The target is an SRPBCC family protein from Pseudomonadota, and the sequence used may cover just one domain of it. The site lay along its N-terminal strand and a neighbouring helical stretch near its C-terminus.

Target sequence: MALFETAARFDAPAPLVWSYVSWDGMPKLVEGGFFTSADFPAGPEIRPGALRRLSTPDGSFTERLEDYRAADFTYRYRMVDTGPFPLTDYEGIVAVTPAGSGCCLKFGHSATLIGLSAAEWETGWLAIEASVFDFIRRQTGG

Starting minibinder, 94 residues: SKSITQEMSVVVEDKNGKPLYLVPLSITVSNIDEKQDSDPIVKAMTKIMIVILPAIFEGKDEEIKKLMSEFAEEMKKKGYKADLEMRVRPLDSN

Folding the sequences together gives this model.
């Protein structure tokens, strides 16, 4: 079982950072090059049970929204179609917490890995998440 | 001046997948000129986290200490201050 959490602090206010990582913020991350496409197979409504399909050159995976608290800048989701990833039971959390005039962005996940060590998986995931932090910092000025 | 903070937290398991301990790591680089492009600093912070992460899973405490010290010295030579904090918390005590 892999369990991992990353966080970064931003000078930008929480609502601005949230706009890049909210459930429906994926077009901004596609523009940032993190996915080749993103769509919502069950429609655009943001509620528990909503689906988000994300594509990479290696394949597509689908996430289901489990809990959405926009006023608190947080949601939980799980992968219902793991696509190219050698894992099961992936659950994720995204949270943005105000801190003074800025905020802290957190990504967390748990998963059961298949034929891959936690070190290998989390090293690759850290590189992706750190690139997302860097992109958002460039877009928001800090 | 400004500062940049990045953090990670990972659970280390035994060979059977039983959680043993939580390892939070925090890196803050400060004394950065407000007008300076901070992209090279962010990239360096990301790189050291990626290098440290496998060592955490392998329990290589002396290697981790050396890597943290080397990063702090590298930042100091460039006129910055780097504060790195890593803790190891047993999970079966909670």

All structures and binding changes described here were computed, with none measured in the lab.

In the starting model, the binder's first strand paired with the target's strand through backbone hydrogen bonds, from binder Thr5, Glu7, Ser9 and Val11 to target Arg9, Ala7, Glu5 and Leu3, respectively. The binder's first helix lay along the helical part of the site. Each design made one swap in the parent, meaning the best binder up to that point, and only swaps that improved on it were kept.

The first design, p.Gln6Trp on the binder strand, was a poorer predicted binder. Glutamine had only grazed target Ala7, Ala8, Phe133 and Arg137. The indole settled against target Ala130 and Phe133, and binder Met8 picked up target Thr6, but binder Met49 lost target Leu126. The bulky ring may have made its contacts at the expense of the helix's fit.

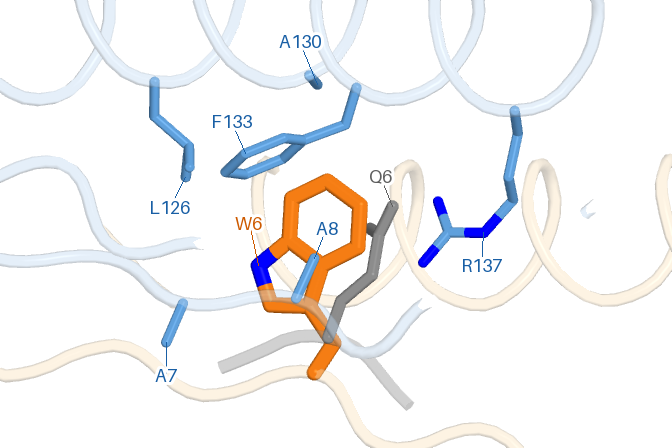
The p.Gln6Trp swap, with the old side chain in gray, the new one in orange and target residues including Leu126, Ala130 and Phe133 in blue. Here and below, any dashes link polar atoms that lie close in one sampled model; the text counts only contacts that most of the models share.

Nearer the start of that strand, p.Ile4Val was predicted to impair binding severely. Isoleucine had made only glancing contact with target Arg137, yet with one carbon removed the binder could no longer be placed reliably. That contact does not explain so large an effect.

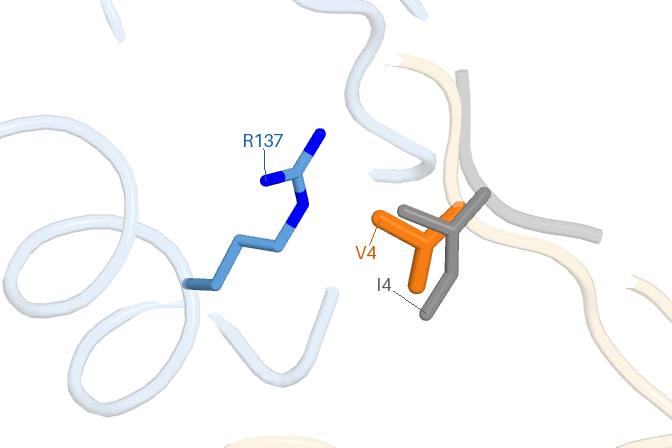
The p.Ile4Val swap beside target Arg137.

With p.Phe57Ala in the binder helix, the modelled interaction got much weaker. The ring had covered target Ala118, Ala119 and Glu122, and the alanine design had no dependable docking geometry. Small helix residues leave a shallow surface that a ring can lie across, and a methyl group probably could not reach it.

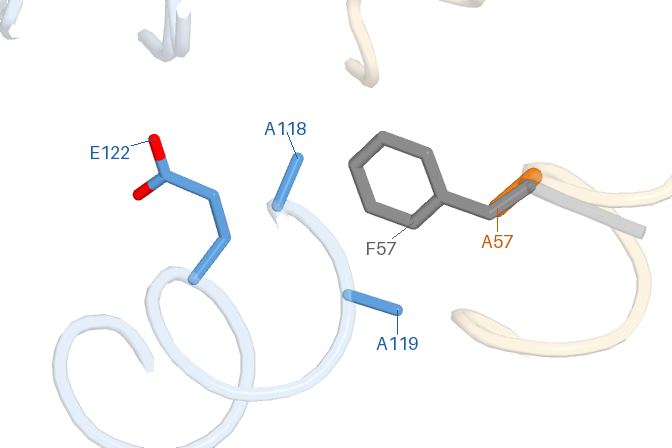
The p.Phe57Ala swap overlaid on the parent's pose, with target Ala118, Ala119 and Glu122.

In the same helix, p.Ala55Glu gave a far poorer predicted binder. Alanine had no consistent contact with the target, and the variant's placement was uncertain, so the interface offered no explanation. A larger, charged side chain might have disturbed the binder's own fold.

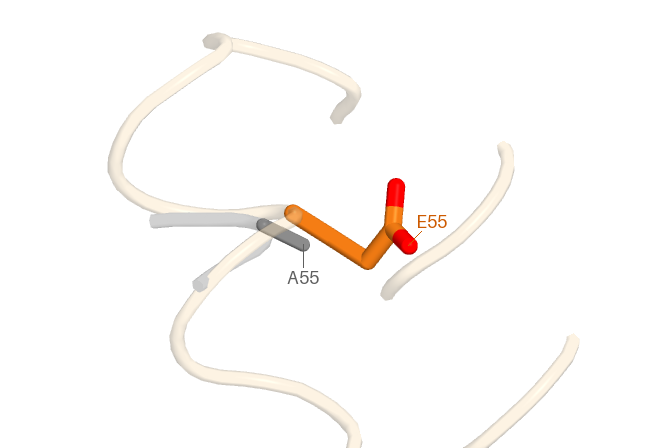
The p.Ala55Glu swap overlaid on the parent's pose, with no target residue near enough to draw.

Back on the strand, p.Met8Leu made the modelled interaction much weaker. Methionine had rested against target Phe4, whereas leucine yielded no trustworthy complex. Both are hydrophobic, so the shorter reach or branched shape of leucine was the likelier problem.

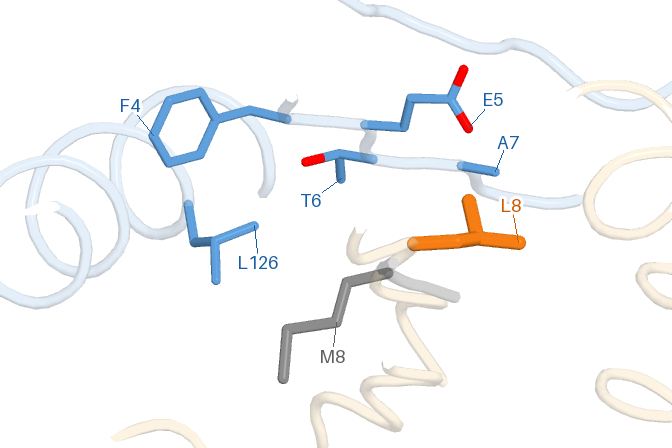
The p.Met8Leu swap with target Phe4 through Ala7 and Leu126.

At the same position, p.Met8Phe was predicted to improve binding, and this design became the parent. Phenylalanine kept the contact with target Phe4 and added Thr6 and Leu126, spanning the strand and helix sides of the site. Taken with the leucine result, this suggested that a broad, flat side chain suited the space and that hydrophobicity alone was not enough.

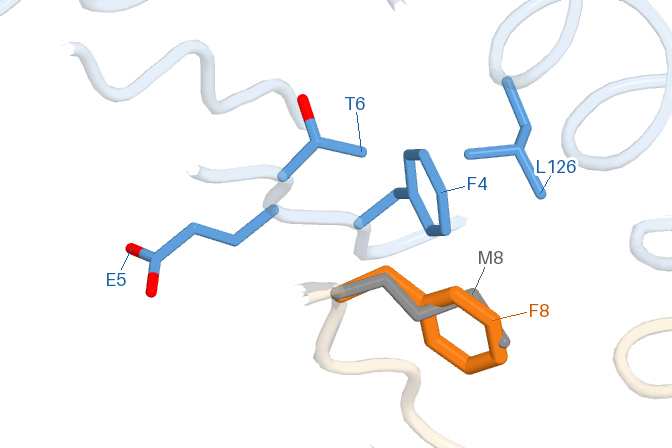
The p.Met8Phe swap with target Phe4, Glu5, Thr6 and Leu126.

Further along the strand, p.Val11Ile was a poorer predicted binder than the new parent. Valine had both hydrogen-bonded through its backbone to target Leu3 and packed against it. Isoleucine held neither contact, and binder Glu13 also lost its hydrogen bond and packing with target Met1. Both residues favor strands, so the extra bulk may have pried this end of the pairing open.

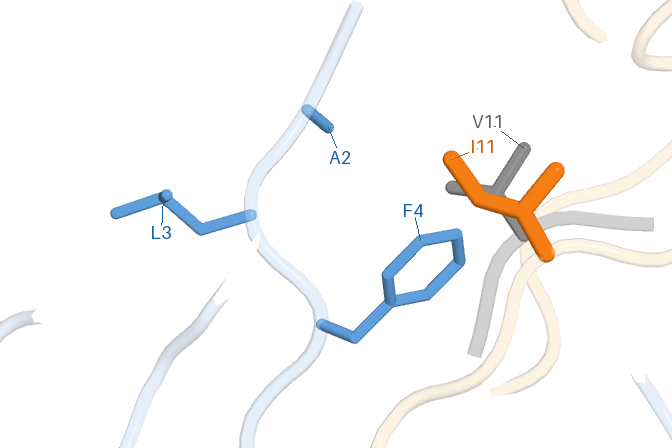
The p.Val11Ile swap with target Ala2, Leu3 and Phe4.

The strand swap p.Glu13Phe was predicted to impair binding greatly. Glutamate had lain against target Met1 and hydrogen-bonded to its backbone, while the variant had no well-defined bound position. A large hydrophobic ring may have been ill suited to the rim of the site.

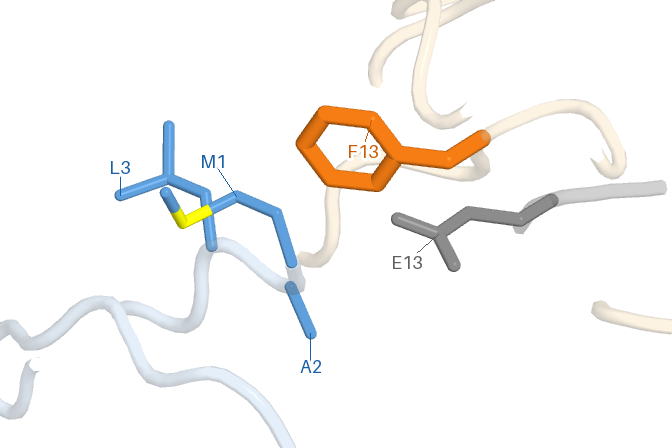
The p.Glu13Phe swap with target Met1, Ala2 and Leu3.

With p.Glu7Tyr, also on the strand, the modelled interaction became far weaker. Glutamate had shared a backbone hydrogen bond with target Ala7, and the tyrosine design could not be positioned with confidence. Tyrosine has the same backbone groups, so that bond does not account for the result.

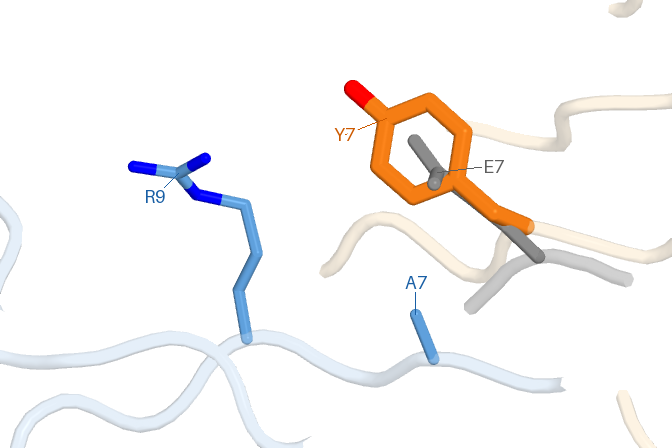
The p.Glu7Tyr swap overlaid on the parent's pose, with target Ala7 and Arg9.

In the binder helix, p.Thr46Lys produced a much poorer predicted binder. Threonine had sat against target Ala130, and no reliable arrangement emerged with lysine. Helices can approach closely at an alanine, which probably left little room for a long, charged chain.

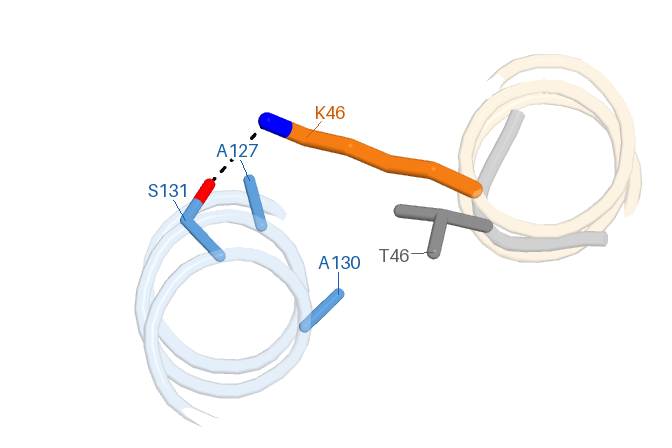
The p.Thr46Lys swap with target Ala127, Ala130 and Ser131.

Two turns along, p.Leu53Met was predicted to impair binding sharply. In the parent, leucine had nestled among target Phe4, Glu122, Thr123 and Leu126, whereas methionine left the docking uncertain. Its flexible, unbranched chain may have filled that hollow less well despite its similar size.

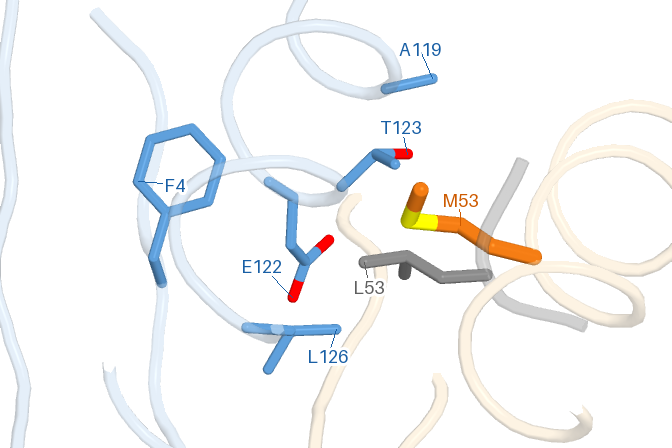
The p.Leu53Met swap with target Phe4, Ala119, Glu122, Thr123 and Leu126.

Earlier in the helix, p.Val42Ala made the modelled interaction stronger and joined p.Met8Phe in the parent. Valine had pressed against target Asp134, while alanine only brushed Asp134 and Arg137. Withdrawing a nonpolar group from beside a carboxylate may have eased crowding or left the charge better hydrated.

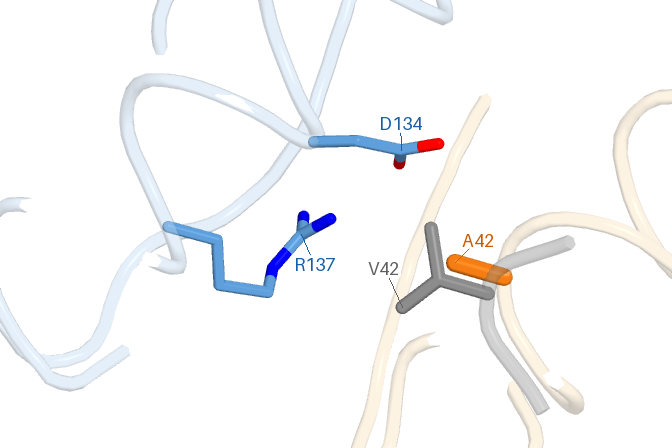
The p.Val42Ala swap with target Asp134 and Arg137.

On the strand, p.Val10Asp gave a far poorer predicted binder. Valine had leaned on target Phe4, and the aspartate design lacked a convincing bound model. The swap would have put a negative charge beside an aromatic ring and near target Glu122, using a residue that is also poor at forming strands. Any of these could have contributed.

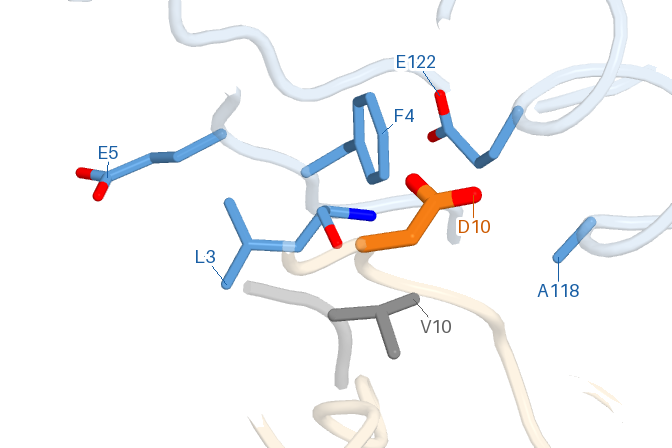
The p.Val10Asp swap overlaid on the parent's pose, with target residues including Phe4, Glu5 and Glu122.

With the helix swap p.Leu53Thr, the modelled interaction got much weaker. Leucine's packing against target Phe4, Glu122, Thr123 and Leu126 gave way to an ill-defined complex. Threonine is shorter, more polar and less comfortable in a helix, and probably could not fill the same space.

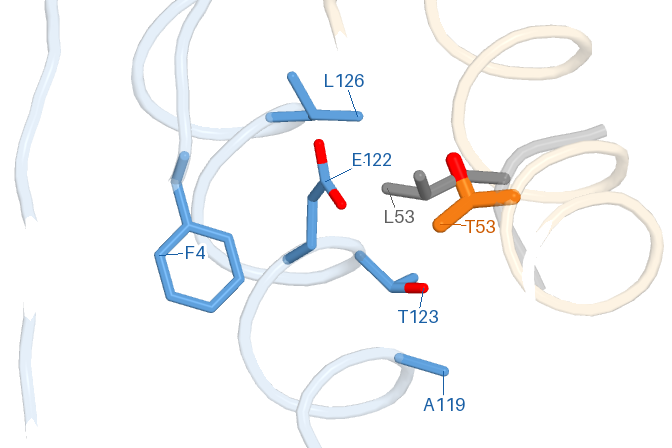
The p.Leu53Thr swap with target Phe4, Ala119, Glu122, Thr123 and Leu126.

Also in the helix, p.Thr46Tyr was predicted to impair binding strongly. Where threonine had touched only target Ala130, tyrosine packed against Ala130, Phe133 and Asp134 and hydrogen-bonded to Arg137 and the Ala130 backbone. Meanwhile, binder Ile50 lost target Thr123. These contacts alone would not suggest such a drop, but as with lysine, a large residue here may have hindered close packing of the helices.

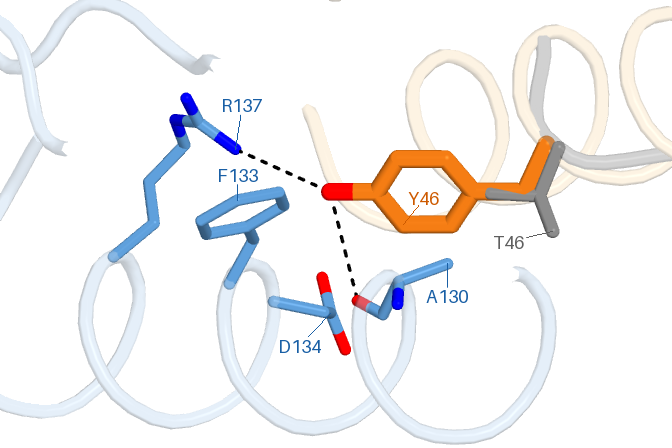
The p.Thr46Tyr swap with target Ala130, Phe133, Asp134 and Arg137.

The p.Leu53Ala design was a much poorer predicted binder. Without the leucine that had reached target Phe4, Glu122, Thr123 and Leu126, the binder found no dependable position. Alanine suits helices well, so lost packing was the simplest explanation shared by the methionine, threonine and alanine results.

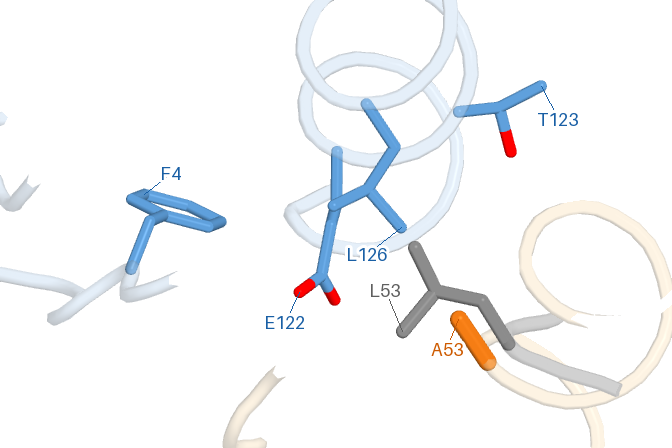
The p.Leu53Ala swap with target Phe4, Glu122, Thr123 and Leu126.

On the strand, p.Val10Thr was predicted to improve binding and was carried into the parent. Threonine kept valine's contact with target Phe4 and added a hydrogen bond to target Glu122. Unlike aspartate, it preserves the branched shape and offers a neutral hydroxyl to the carboxylate, which plausibly explains the difference. Elsewhere, binder Phe57 gained packing on target Glu122 relative to the parent, binder Phe8 and Leu53 lost target Leu126, and binder Glu13 lost its hydrogen bond to target Met1.

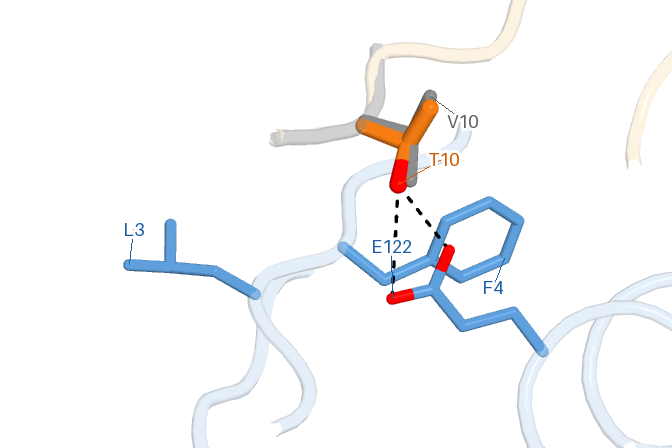
The p.Val10Thr swap with target Leu3, Phe4 and Glu122.

The strand swap p.Glu7Arg made the modelled interaction far weaker. The parent's backbone bond to target Ala7 should have been possible with arginine too, yet no reliable complex formed. Since tyrosine fared similarly, glutamate's charge may have mattered, perhaps through nearby target Arg9, although no such salt bridge was seen.

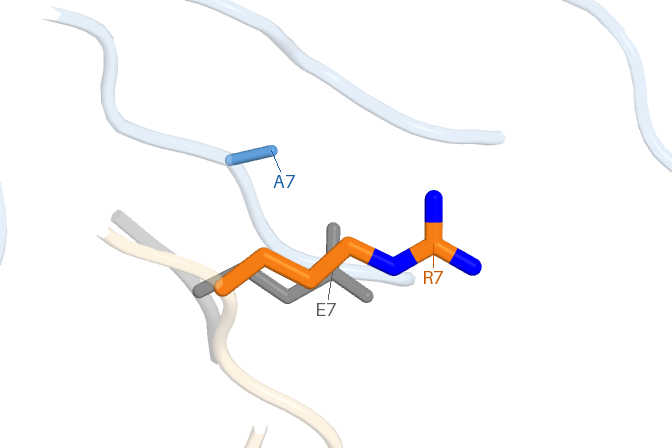
The p.Glu7Arg swap overlaid on the parent's pose, with target Ala7.

In the helix, p.Lys43Arg left predicted binding essentially unchanged, so the parent stayed. Either residue put a positive charge close to target Arg138, presumably preserving any repulsion. Binder Asp39 gained packing against that arginine and moved away from the like charge of target Asp134, with no clear net benefit.

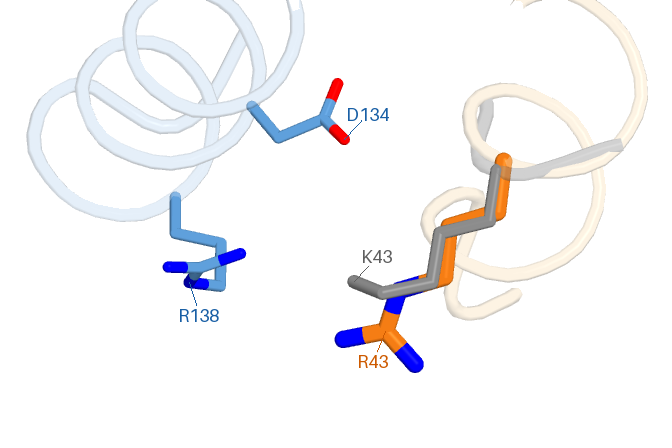
The p.Lys43Arg swap with target Asp134 and Arg138.

The best design overall was p.Met8Phe + p.Val10Thr + p.Val42Ala. It was a far better predicted binder than the starting sequence, and its interface was modelled with confidence.

Final sequence: SKSITQEFSTVVEDKNGKPLYLVPLSITVSNIDEKQDSDPIAKAMTKIMIVILPAIFEGKDEEIKKLMSEFAEEMKKKGYKADLEMRVRPLDSN

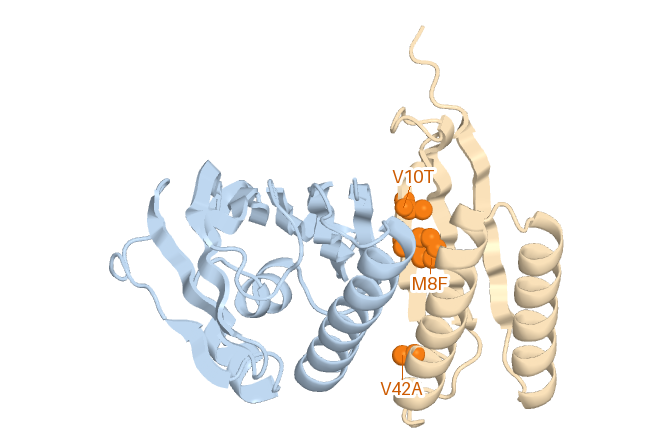
The final complex, with the target in pale blue, the binder in pale orange and the side chains changed from the start as orange spheres.

For this target, the predictions favored a binder strand paired through positions 5, 7, 9 and 11 with target Arg9, Ala7, Glu5 and Leu3. Around target Phe4, they favored an aromatic ring at binder position 8, leucine at 53, and a small branched residue at 10, preferably threonine for its hydrogen bond to target Glu122. Along the helix, binder Phe57 covered target Ala118, Ala119 and Glu122, binder Ile50 met target Thr123, Leu126 and Ala127, and binder Asp39 formed a salt bridge with target Arg138. Compact residues did best at binder positions 42 and 46, with alanine and threonine respectively.

The predictions disfavored large side chains at binder positions 6 and 46, leucine at 8, a negative charge at 10, extra bulk at 11, a ring at 13, and trimming or reshaping the hydrophobic residues at 53 and 57. They also favored keeping binder Ile4, Glu7 and Ala55, for reasons the contacts did not reveal. Added contacts were an unreliable guide here, since tryptophan at 6 and tyrosine at 46 both touched more of the target and both gave poorer predicted binders.